Target, a WGR domain protein from Leptospira: MKHHLTYKDDKSDKFWNIEVSGTSFTVTYGKTGTAGQTSVKDFDTEEKCLKEVQKLLSEKLKKGYMEGEERASSAPVAKKMHRRKSRR

Starting binder, an antibody Fv: VH: QVQLVQSGAEVKKPGASVKVSCKVSGYSITKLDVHWVRQAPGKGLEWMGGFLLALSSPIYAQKFQGRVTMTEDTSTDTAYMELSSLRSEDTAVYYCATVDLLKSPSYELDPWGRGTLVTVSS VL: QSALTQPPSASGSPGQSVTISCTGTSSDVKDYGLVSWYQQHPGKAPKLMIYEDSKRASGVPDRFSGSKSGNTASLTVSGLQAEDEADYYCSSFHRRRNVIVFGTGTKVTVL

Computed backbone of the complex, before any changes:
Amino acid sequence: MKHHLTYKDDKSDKFWNIEVSGTSFTVTYGKTGTAGQTSVKDFDTEEKCLKEVQKLLSEKLKKGYMEGEERASSAPVAKKMHRRKSRR
Amino acid sequence: QVQLVQSGAEVKKPGASVKVSCKVSGYSITKLDVHWVRQAPGKGLEWMGGFLLALSSPIYAQKFQGRVTMTEDTSTDTAYMELSSLRSEDTAVYYCATVDLLKSPSYELDPWGRGTLVTVSS
Amino acid sequence: QSALTQPPSASGSPGQSVTISCTGTSSDVKDYGLVSWYQQHPGKAPKLMIYEDSKRASGVPDRFSGSKSGNTASLTVSGLQAEDEADYYCSSFHRRRNVIVFGTGTKVTVL
Repeated sequence: MKHHLTYKDDKSDKFWNIEVSGTSFTVTYGKTGTAGQTSVKDFDTEEKCLKEVQKLLSEKLKKGYMEGEERASSAPVAKKMHRRKSRR
Repeated sequence: QVQLVQSGAEVKKPGASVKVSCKVSGYSITKLDVHWVRQAPGKGLEWMGGFLLALSSPIYAQKFQGRVTMTEDTSTDTAYMELSSLRSEDTAVYYCATVDLLKSPSYELDPWGRGTLVTVSS
Repeated sequence: QSALTQPPSASGSPGQSVTISCTGTSSDVKDYGLVSWYQQHPGKAPKLMIYEDSKRASGVPDRFSGSKSGNTASLTVSGLQAEDEADYYCSSFHRRRNVIVFGTGTKVTVL
């Protein structure tokens, strides 16, 4: 399960991506056009993971994030797997 | 530019709770991760947790899990840290400090609040 | 959750250099850690000196330098001055778990 959200106003242009893998999810968050910061959260069950994902999605949408098309791999694998130094 | 203004010193008895505030001035708290770090007298720095924008929720150091609550009020640009079931070893200066992940993907704590002394004594 | 290990003290005469080590696990330092260094004078809040292993914070003199090799990060203070007498803490940010771990602290004395 993957979702790509964006938020843009006159002061901000940012993205928030979430991907579920088994009992974990990964969020990537940052300024649009950058690699962003990755955060991983682990759960003891897939059910608990998916419940938290739905909660986060609902909260972001309420704050004015909009669901967009998934940003296909504009080198996201390299950025997700590379050390932070190579992304700076 | 960014200033963190913390609430004043507190004296508490064992078993009580304390809630320390950290007001963000000159910037929106919605653009910052706010972390809490404490320092017992004569001791080192100890990370307690942080409220992460990416998760819209806090992450706590395992040592404090179950006793600490970190919240934010975006209408007042204020972060809060509440520590319950206080013991004498919780006597410390409690700092808030921020990370601005939207400027650059870096994880440094800058700036820091001036600290809030919490004294736990019988 | 274990702290990063620093020597408890270090000293040097004015104009000399001191180097402070900061050692942790491969997970906390080598593989996923981004290391920062903080200076703390008595009664004051910590001040950021070095971030991202080796980058100086704004306004920090170039006599402060950071490096990282394997599981050990180092802060070197060259050309010691009286105001450099303070406590120094390393920290690591774990990019996978999003936790911060501080070092045990080093008291630097200028003789």

The site is a stretch of the target's β-strands and a neighbouring helix. At the start, CDR-H2 lies against W16, F25 and Y29 and reaches K60 on the helix, CDR-H3 covers Y29, G30 and Q37, and CDR-L3 meets S39 and V40. Binder residues carry H: or L: for the heavy or light chain, numbered sequentially along each chain, and target residues have no prefix. All structures and binding changes here are computed predictions, not measurements.

## Round 1

H:L101Y replaces a CDR-H3 leucine that packs against Q37. Predicted binding outlook: likely positive, and the variant becomes the current lead. The tyrosine settles against Y29, which H:L53 and H:L102 release, and L:N98 gains a hydrogen bond to the T38 backbone. An aromatic ring probably covers Y29 better than the leucines did.

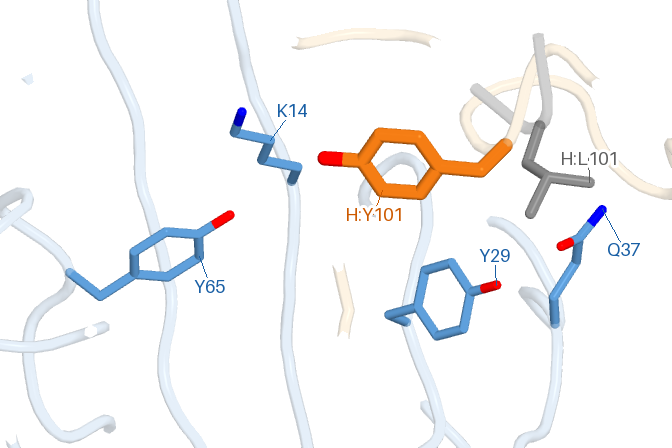
H:L101Y near K14, Y29, Q37 and Y65, with the old side chain gray, the new one orange and target residues blue. Here and below, any dashes link polar atoms that lie close in one sampled model; the text follows the consensus of the predictions, so the two can differ.

## Round 2

H:P105D changes a CDR-H3 proline that has no consistent contact with the target. Think of it as a large downgrade to predicted binding. The complex cannot be modelled reliably, so contacts offer no explanation. In this version of the loop, the proline may help hold the shape.

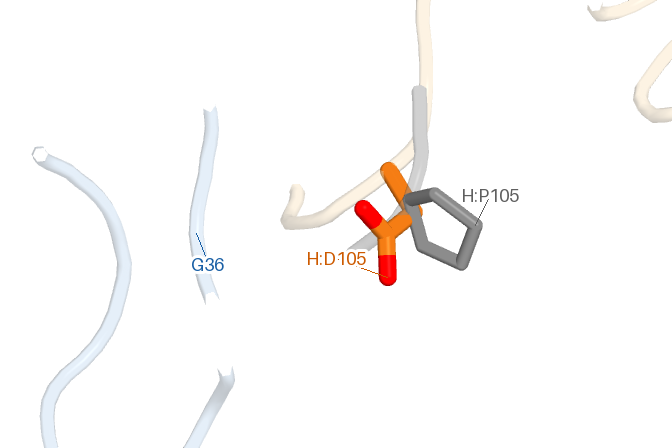
H:P105D beside G36.

## Round 3

H:A54L enlarges a CDR-H2 alanine that sits against Y29 and hydrogen-bonds to W16 through its backbone. Relative to the current lead, it makes the predicted interaction much weaker. No dependable pose emerges. The space probably fits little more than a methyl group, and a leucine would push the backbone away from W16.

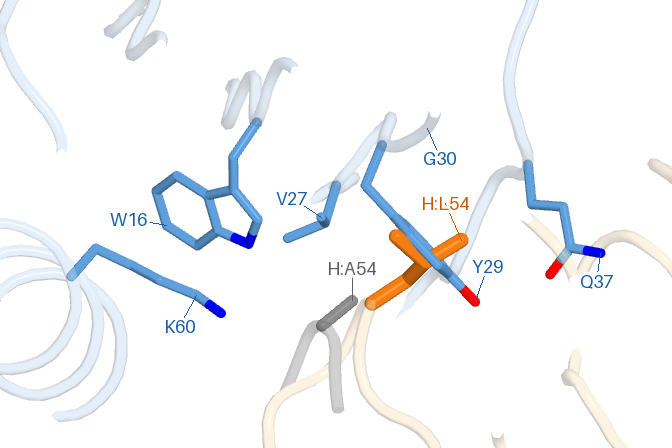
H:A54L, overlaid on the earlier design's pose, among W16, V27, Y29 and K60.

## Round 4

In H:A54D+H:S104Q+H:Y107H, the alanine is the one at W16 and Y29, the serine rests on T34, and the tyrosine lies against Q37. Predicted binding outlook: strongly negative. The binder's placement is uncertain. A charge in the snug alanine site is a plausible cause, though the mutations cannot be separated.

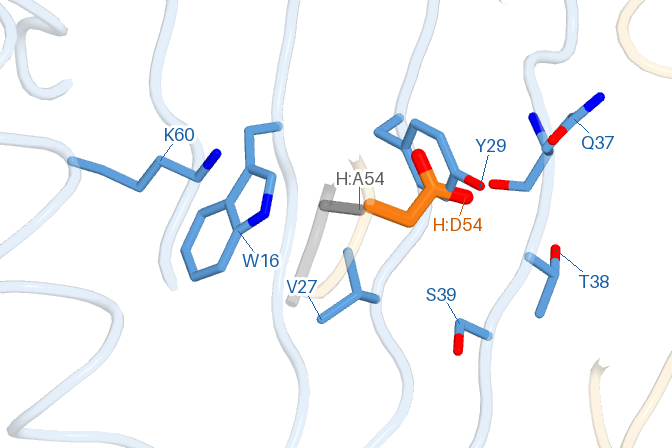
H:A54D, overlaid on the earlier design's pose, near W16, V27, Y29 and S39.

## Round 5

H:L52V+H:L102F+H:S106R+L:R96I spans three loops. H:L52 grazes S39, H:L102 packs against K14 and G30, and the H:S106 backbone hydrogen-bonds to Q37. L:R96 lies on V40 and pairs with it backbone to backbone. Think of the set as a major downgrade to modelled binding. No trustworthy pose results, and no single mutation can be blamed, although the bulkier residues might crowd CDR-H3.

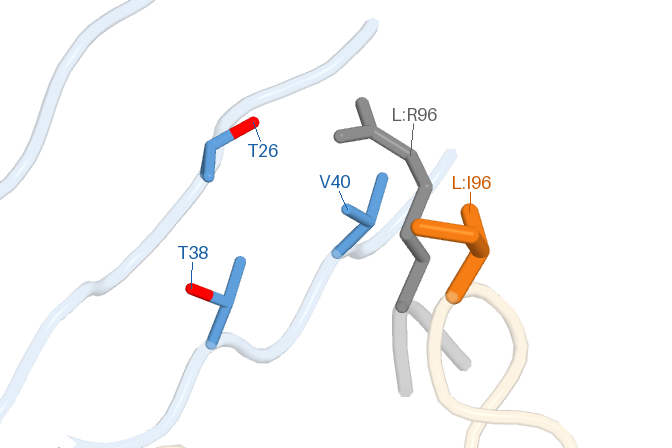
L:R96I near T26, T38 and V40.

## Round 6

H:L55E swaps the CDR-H2 leucine that packs against F25. Relative to the current lead, the expected interaction is far weaker. The complex has no well-defined arrangement. A carboxylate is costly to bury against a phenyl ring, so this spot probably needs a nonpolar side chain.

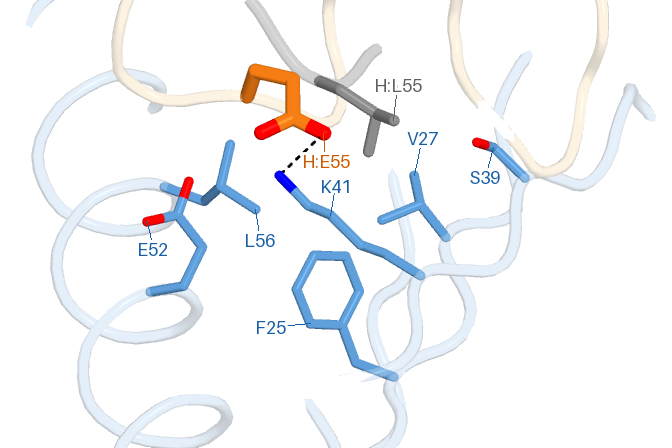
H:L55E near F25, V27, K41 and L56.

## Round 7

H:L53F+H:L102I+H:S106A+H:Y107L alters residues that meet, in order, K60 by a backbone hydrogen bond, K14 and G30 by packing, Q37 by a backbone hydrogen bond, and Q37 by packing. Predicted binding outlook: strongly negative. The docking is unresolved, leaving the cause open. Even fairly conservative swaps may add up to a poor fit.

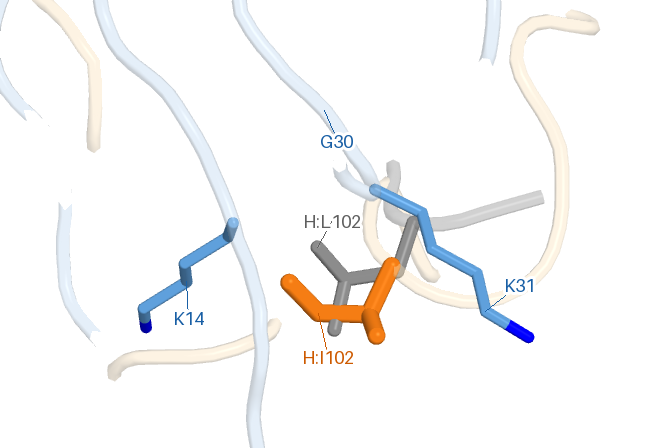
H:L102I beside K14, G30 and K31.

## Round 8

H:A54T+L:R95T+L:R96G changes the alanine at W16 and Y29, an arginine that brushes T38, and the arginine paired with V40. Think of it as a steep downgrade to predicted binding. There is no reliable pose to inspect. Threonine may be too large for the alanine site, and glycine may loosen CDR-L3, but neither is tested alone.

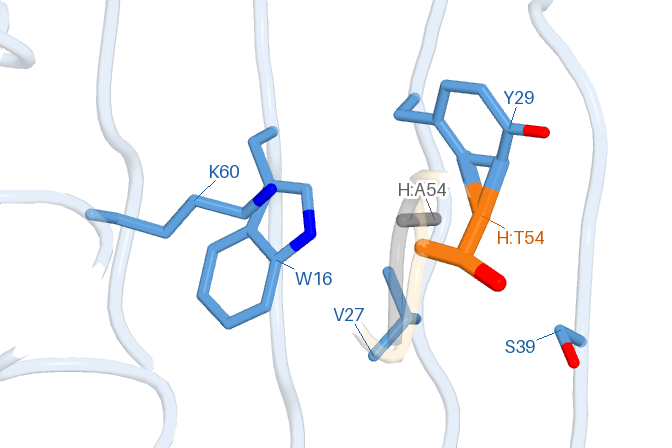
H:A54T near W16, V27, Y29 and K60.

## Round 9

H:L52D+H:L55F+H:Y107S replaces a leucine grazing S39, the leucine on F25 and the tyrosine on Q37. Relative to the current lead, it makes the computed interaction much weaker. The binder finds no settled position. Phenylalanine keeps H:55 nonpolar, so either shape also matters there or the other mutations are responsible.

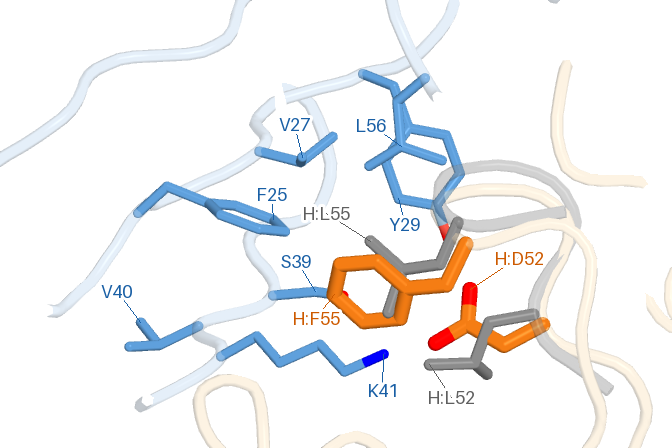
H:L55F and H:L52D near F25, V27, Y29 and S39.

## Round 10

L:R97K changes a CDR-L3 arginine that packs against V40 and forms a salt bridge with D42. Predicted binding outlook: likely negative. The lysine keeps the charge but holds no lasting contact. L:R96 lets go of V40 and H:L102 of G30, while H:L55 picks up S39 and L:F93 picks up Q37. Arginine's longer reach and flat guanidinium group probably help seat the loop.

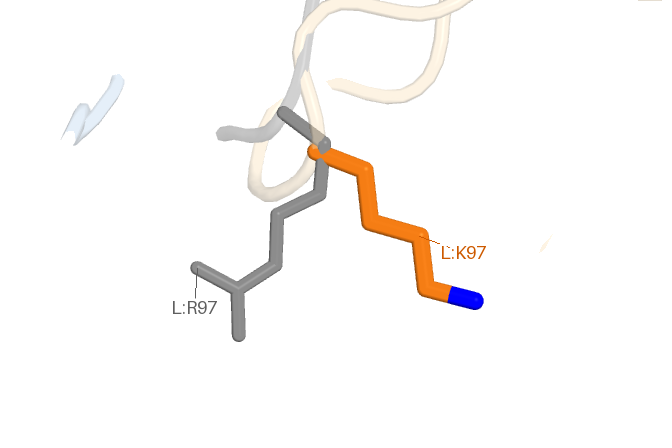
L:R97K, with the old binder overlaid on the new pose and no target residue near enough to draw.

## Round 11

H:Y107N shrinks the CDR-H3 tyrosine lying against Q37. Think of it as an upgrade to predicted binding, which makes this variant the current lead. The asparagine hydrogen-bonds to Q37, H:S57 bonds to K41 and H:L55 reaches S39, although L:R96 loses its hold on V40. The ring appears dispensable, and a compact residue may let the neighbouring loops settle.

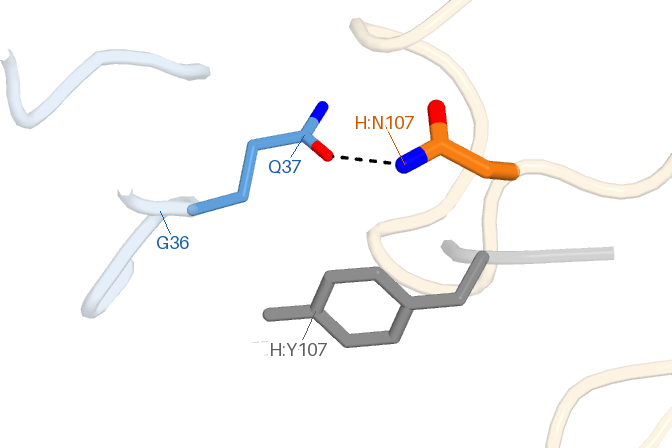
H:Y107N beside G36 and Q37.

## Round 12

H:S56D alters a CDR-H2 serine that now hydrogen-bonds to E59 on the helix. Relative to the current lead, it makes the predicted interaction much weaker. The aspartate forms salt bridges with K60 and K63, so the new contacts do not explain the drop. Trading the E59 bond for a like charge nearby may be costly in this setting.

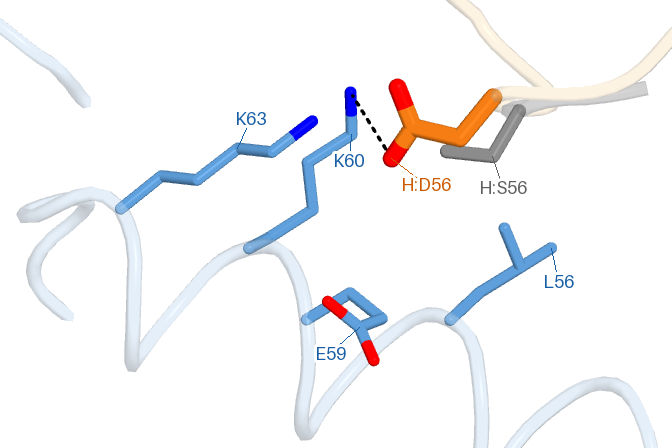
H:S56D among L56, E59, K60 and K63.

## Round 13

H:A54K+H:P105K+L:R96F replaces the alanine at W16 and Y29, a proline skimming Q37 and an arginine now just brushing T38. Predicted binding outlook: strongly negative. No credible pose forms. Lysine is long for the alanine site, and added positive charge probably suits this lysine-rich surface poorly, though neither effect is isolated.

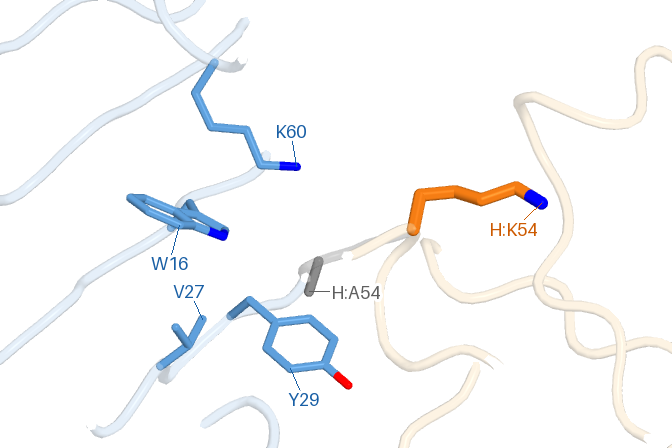
H:A54K, overlaid on the earlier design's pose, near W16, V27, Y29 and K60.

## Round 14

In H:S56D+H:L102D+L:G33S+L:R95Y, H:S56 starts out bonded to E59, and H:L102 packs against K14, G30 and K31. L:G33 in CDR-L1 has no regular contact, and L:R95 grazes T38. Think of the set as an upgrade to modelled binding, and all four mutations pass into the current lead.

The pose shifts. H:D102 packs and forms a salt bridge with K14, and hydrogen-bonds to S12. L:Y95 covers T38 and V40 and pairs with the V40 backbone, which L:N98 also bonds to. H:D56 rests on L56 and bridges to K60 and K63, despite lying close to E59. L:S33 stays clear of the target, while H:L55 leaves V27 and H:S57 leaves K41. Charge pairing at K14 and better coverage of the strand plausibly help, but credit belongs to the set. H:S56D, unfavorable alone, is either offset here or suited to the new pose.

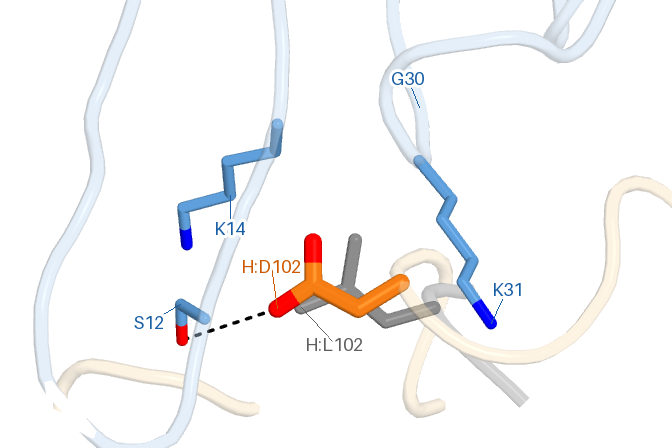
H:L102D near S12, K14, G30 and K31.

## Round 15

H:N107D+L:F93K+L:R96S changes the asparagine bonded to Q37, a phenylalanine skimming T38, and an arginine that now packs against V40 and forms a salt bridge with D42. Relative to the current lead, the expected interaction is far weaker. In a shifted pose, H:D107 only grazes Q37, L:S96 loses contact, L:Y95 leaves T38 and H:D56 leaves L56. L:K93 hydrogen-bonds to S39 and the T38 backbone, and H:S57 regains K41, but the gains apparently cannot cover the losses.

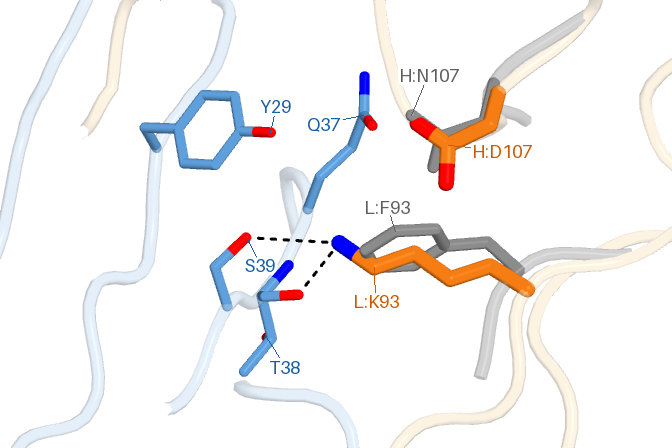
L:F93K and H:N107D near Y29, Q37, T38 and S39, with the old binder overlaid on the new pose.

## Round 16

H:P58F+H:P105D+H:N107P replaces a CDR-H2 proline with no stable contact, a proline brushing G36, Q37 and R87, and the asparagine bonded to Q37. Predicted binding outlook: likely positive, and the whole set joins the current lead.

The pose moves again. H:D105 packs against T34 and G36, hydrogen-bonds to T34 and the G36 backbone, and pairs backbone to backbone with Q37. H:P107 rests on Q37, while H:F58 stays off the target. H:L53 regains Y29, and H:D102 adds packing on S12 and a bond to the D13 backbone. H:P105D fared badly alone in round 2, so context matters. The new proline may supply the stiffness the old one gave, while freeing the H:105 backbone to hydrogen-bond.

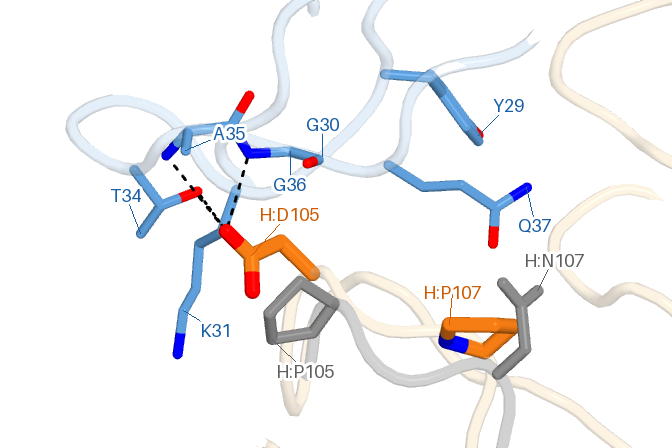
H:P105D and H:N107P near T34, A35, G36 and Q37.

## Round 17

H:L52R+H:L53I+H:D56N reworks CDR-H2. H:L52 has no persistent contact, and H:L53 packs against Y29 with its backbone bonded to K60. H:D56 sits on L56 near E59, bridging to K60 and K63. Think of it as a large downgrade to predicted binding.

The binder shifts. H:R52 hydrogen-bonds to Y29, H:I53 keeps K60 but loses Y29, and H:N56 exchanges the salt bridges for packing and a hydrogen bond with E59. Elsewhere, H:K31 loses its salt bridge to D9, H:L55 leaves K41 and H:D102 stops packing on S12. The lost charge pairs and packing probably contribute together.

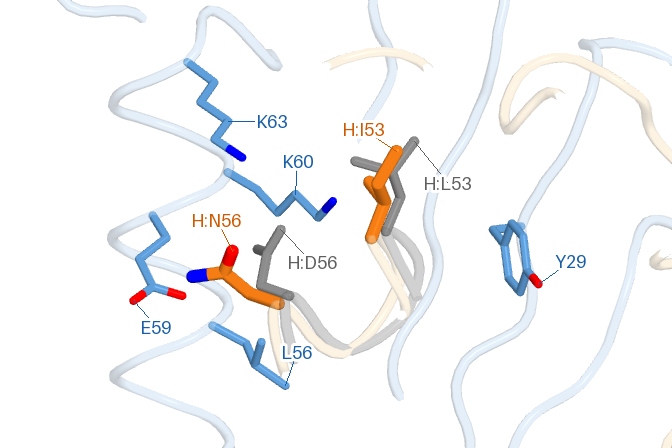
H:D56N and H:L53I near Y29, L56, E59, K60 and K63.

## What this target wants

The best design comes from round 16, with a confidently modelled interface and far better predicted binding than the start. It carries H:S56D+H:P58F+H:L101Y+H:L102D+H:P105D+H:Y107P+L:G33S+L:R95Y.

Final design: VH: QVQLVQSGAEVKKPGASVKVSCKVSGYSITKLDVHWVRQAPGKGLEWMGGFLLALDSFIYAQKFQGRVTMTEDTSTDTAYMELSSLRSEDTAVYYCATVDYDKSDSPELDPWGRGTLVTVSS VL: QSALTQPPSASGSPGQSVTISCTGTSSDVKDYSLVSWYQQHPGKAPKLMIYEDSKRASGVPDRFSGSKSGNTASLTVSGLQAEDEADYYCSSFHYRRNVIVFGTGTKVTVL

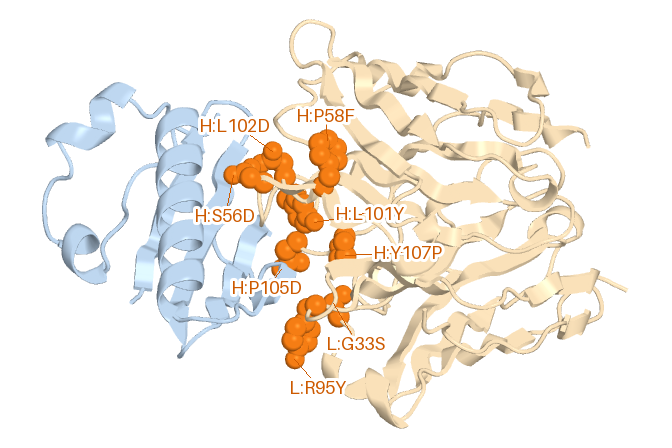
The whole final complex, with the target pale blue, the binder pale orange and side chains that differ from the start as orange spheres.

At the centre, the predictions favor nonpolar cover for the target's aromatic residues: tyrosine at H:101 and leucine at H:53 on Y29, and leucine at H:55 on F25. H:54 is best left as alanine, its backbone bonded to W16, since every larger residue tried there comes with a steep predicted loss.

Around that core, they favor polar partners: aspartate at H:102 for K14 and S12, at H:105 for T34 and G36, and at H:56 for K60 and K63, with H:K31 facing D9. These aspartates succeed only within sets, and those at H:56 and H:105 are unfavorable alone in earlier designs. Q37 is suited by a compact, uncharged asparagine or proline at H:107. Along T38 to V40, the favored CDR-L3 has tyrosine at L:95, asparagine at L:98 and its arginines at L:96 and L:97 retained.

The predictions argue against bulk at H:54, charge at H:55, and assuming that a new salt bridge or a conservative swap will work regardless of its surroundings.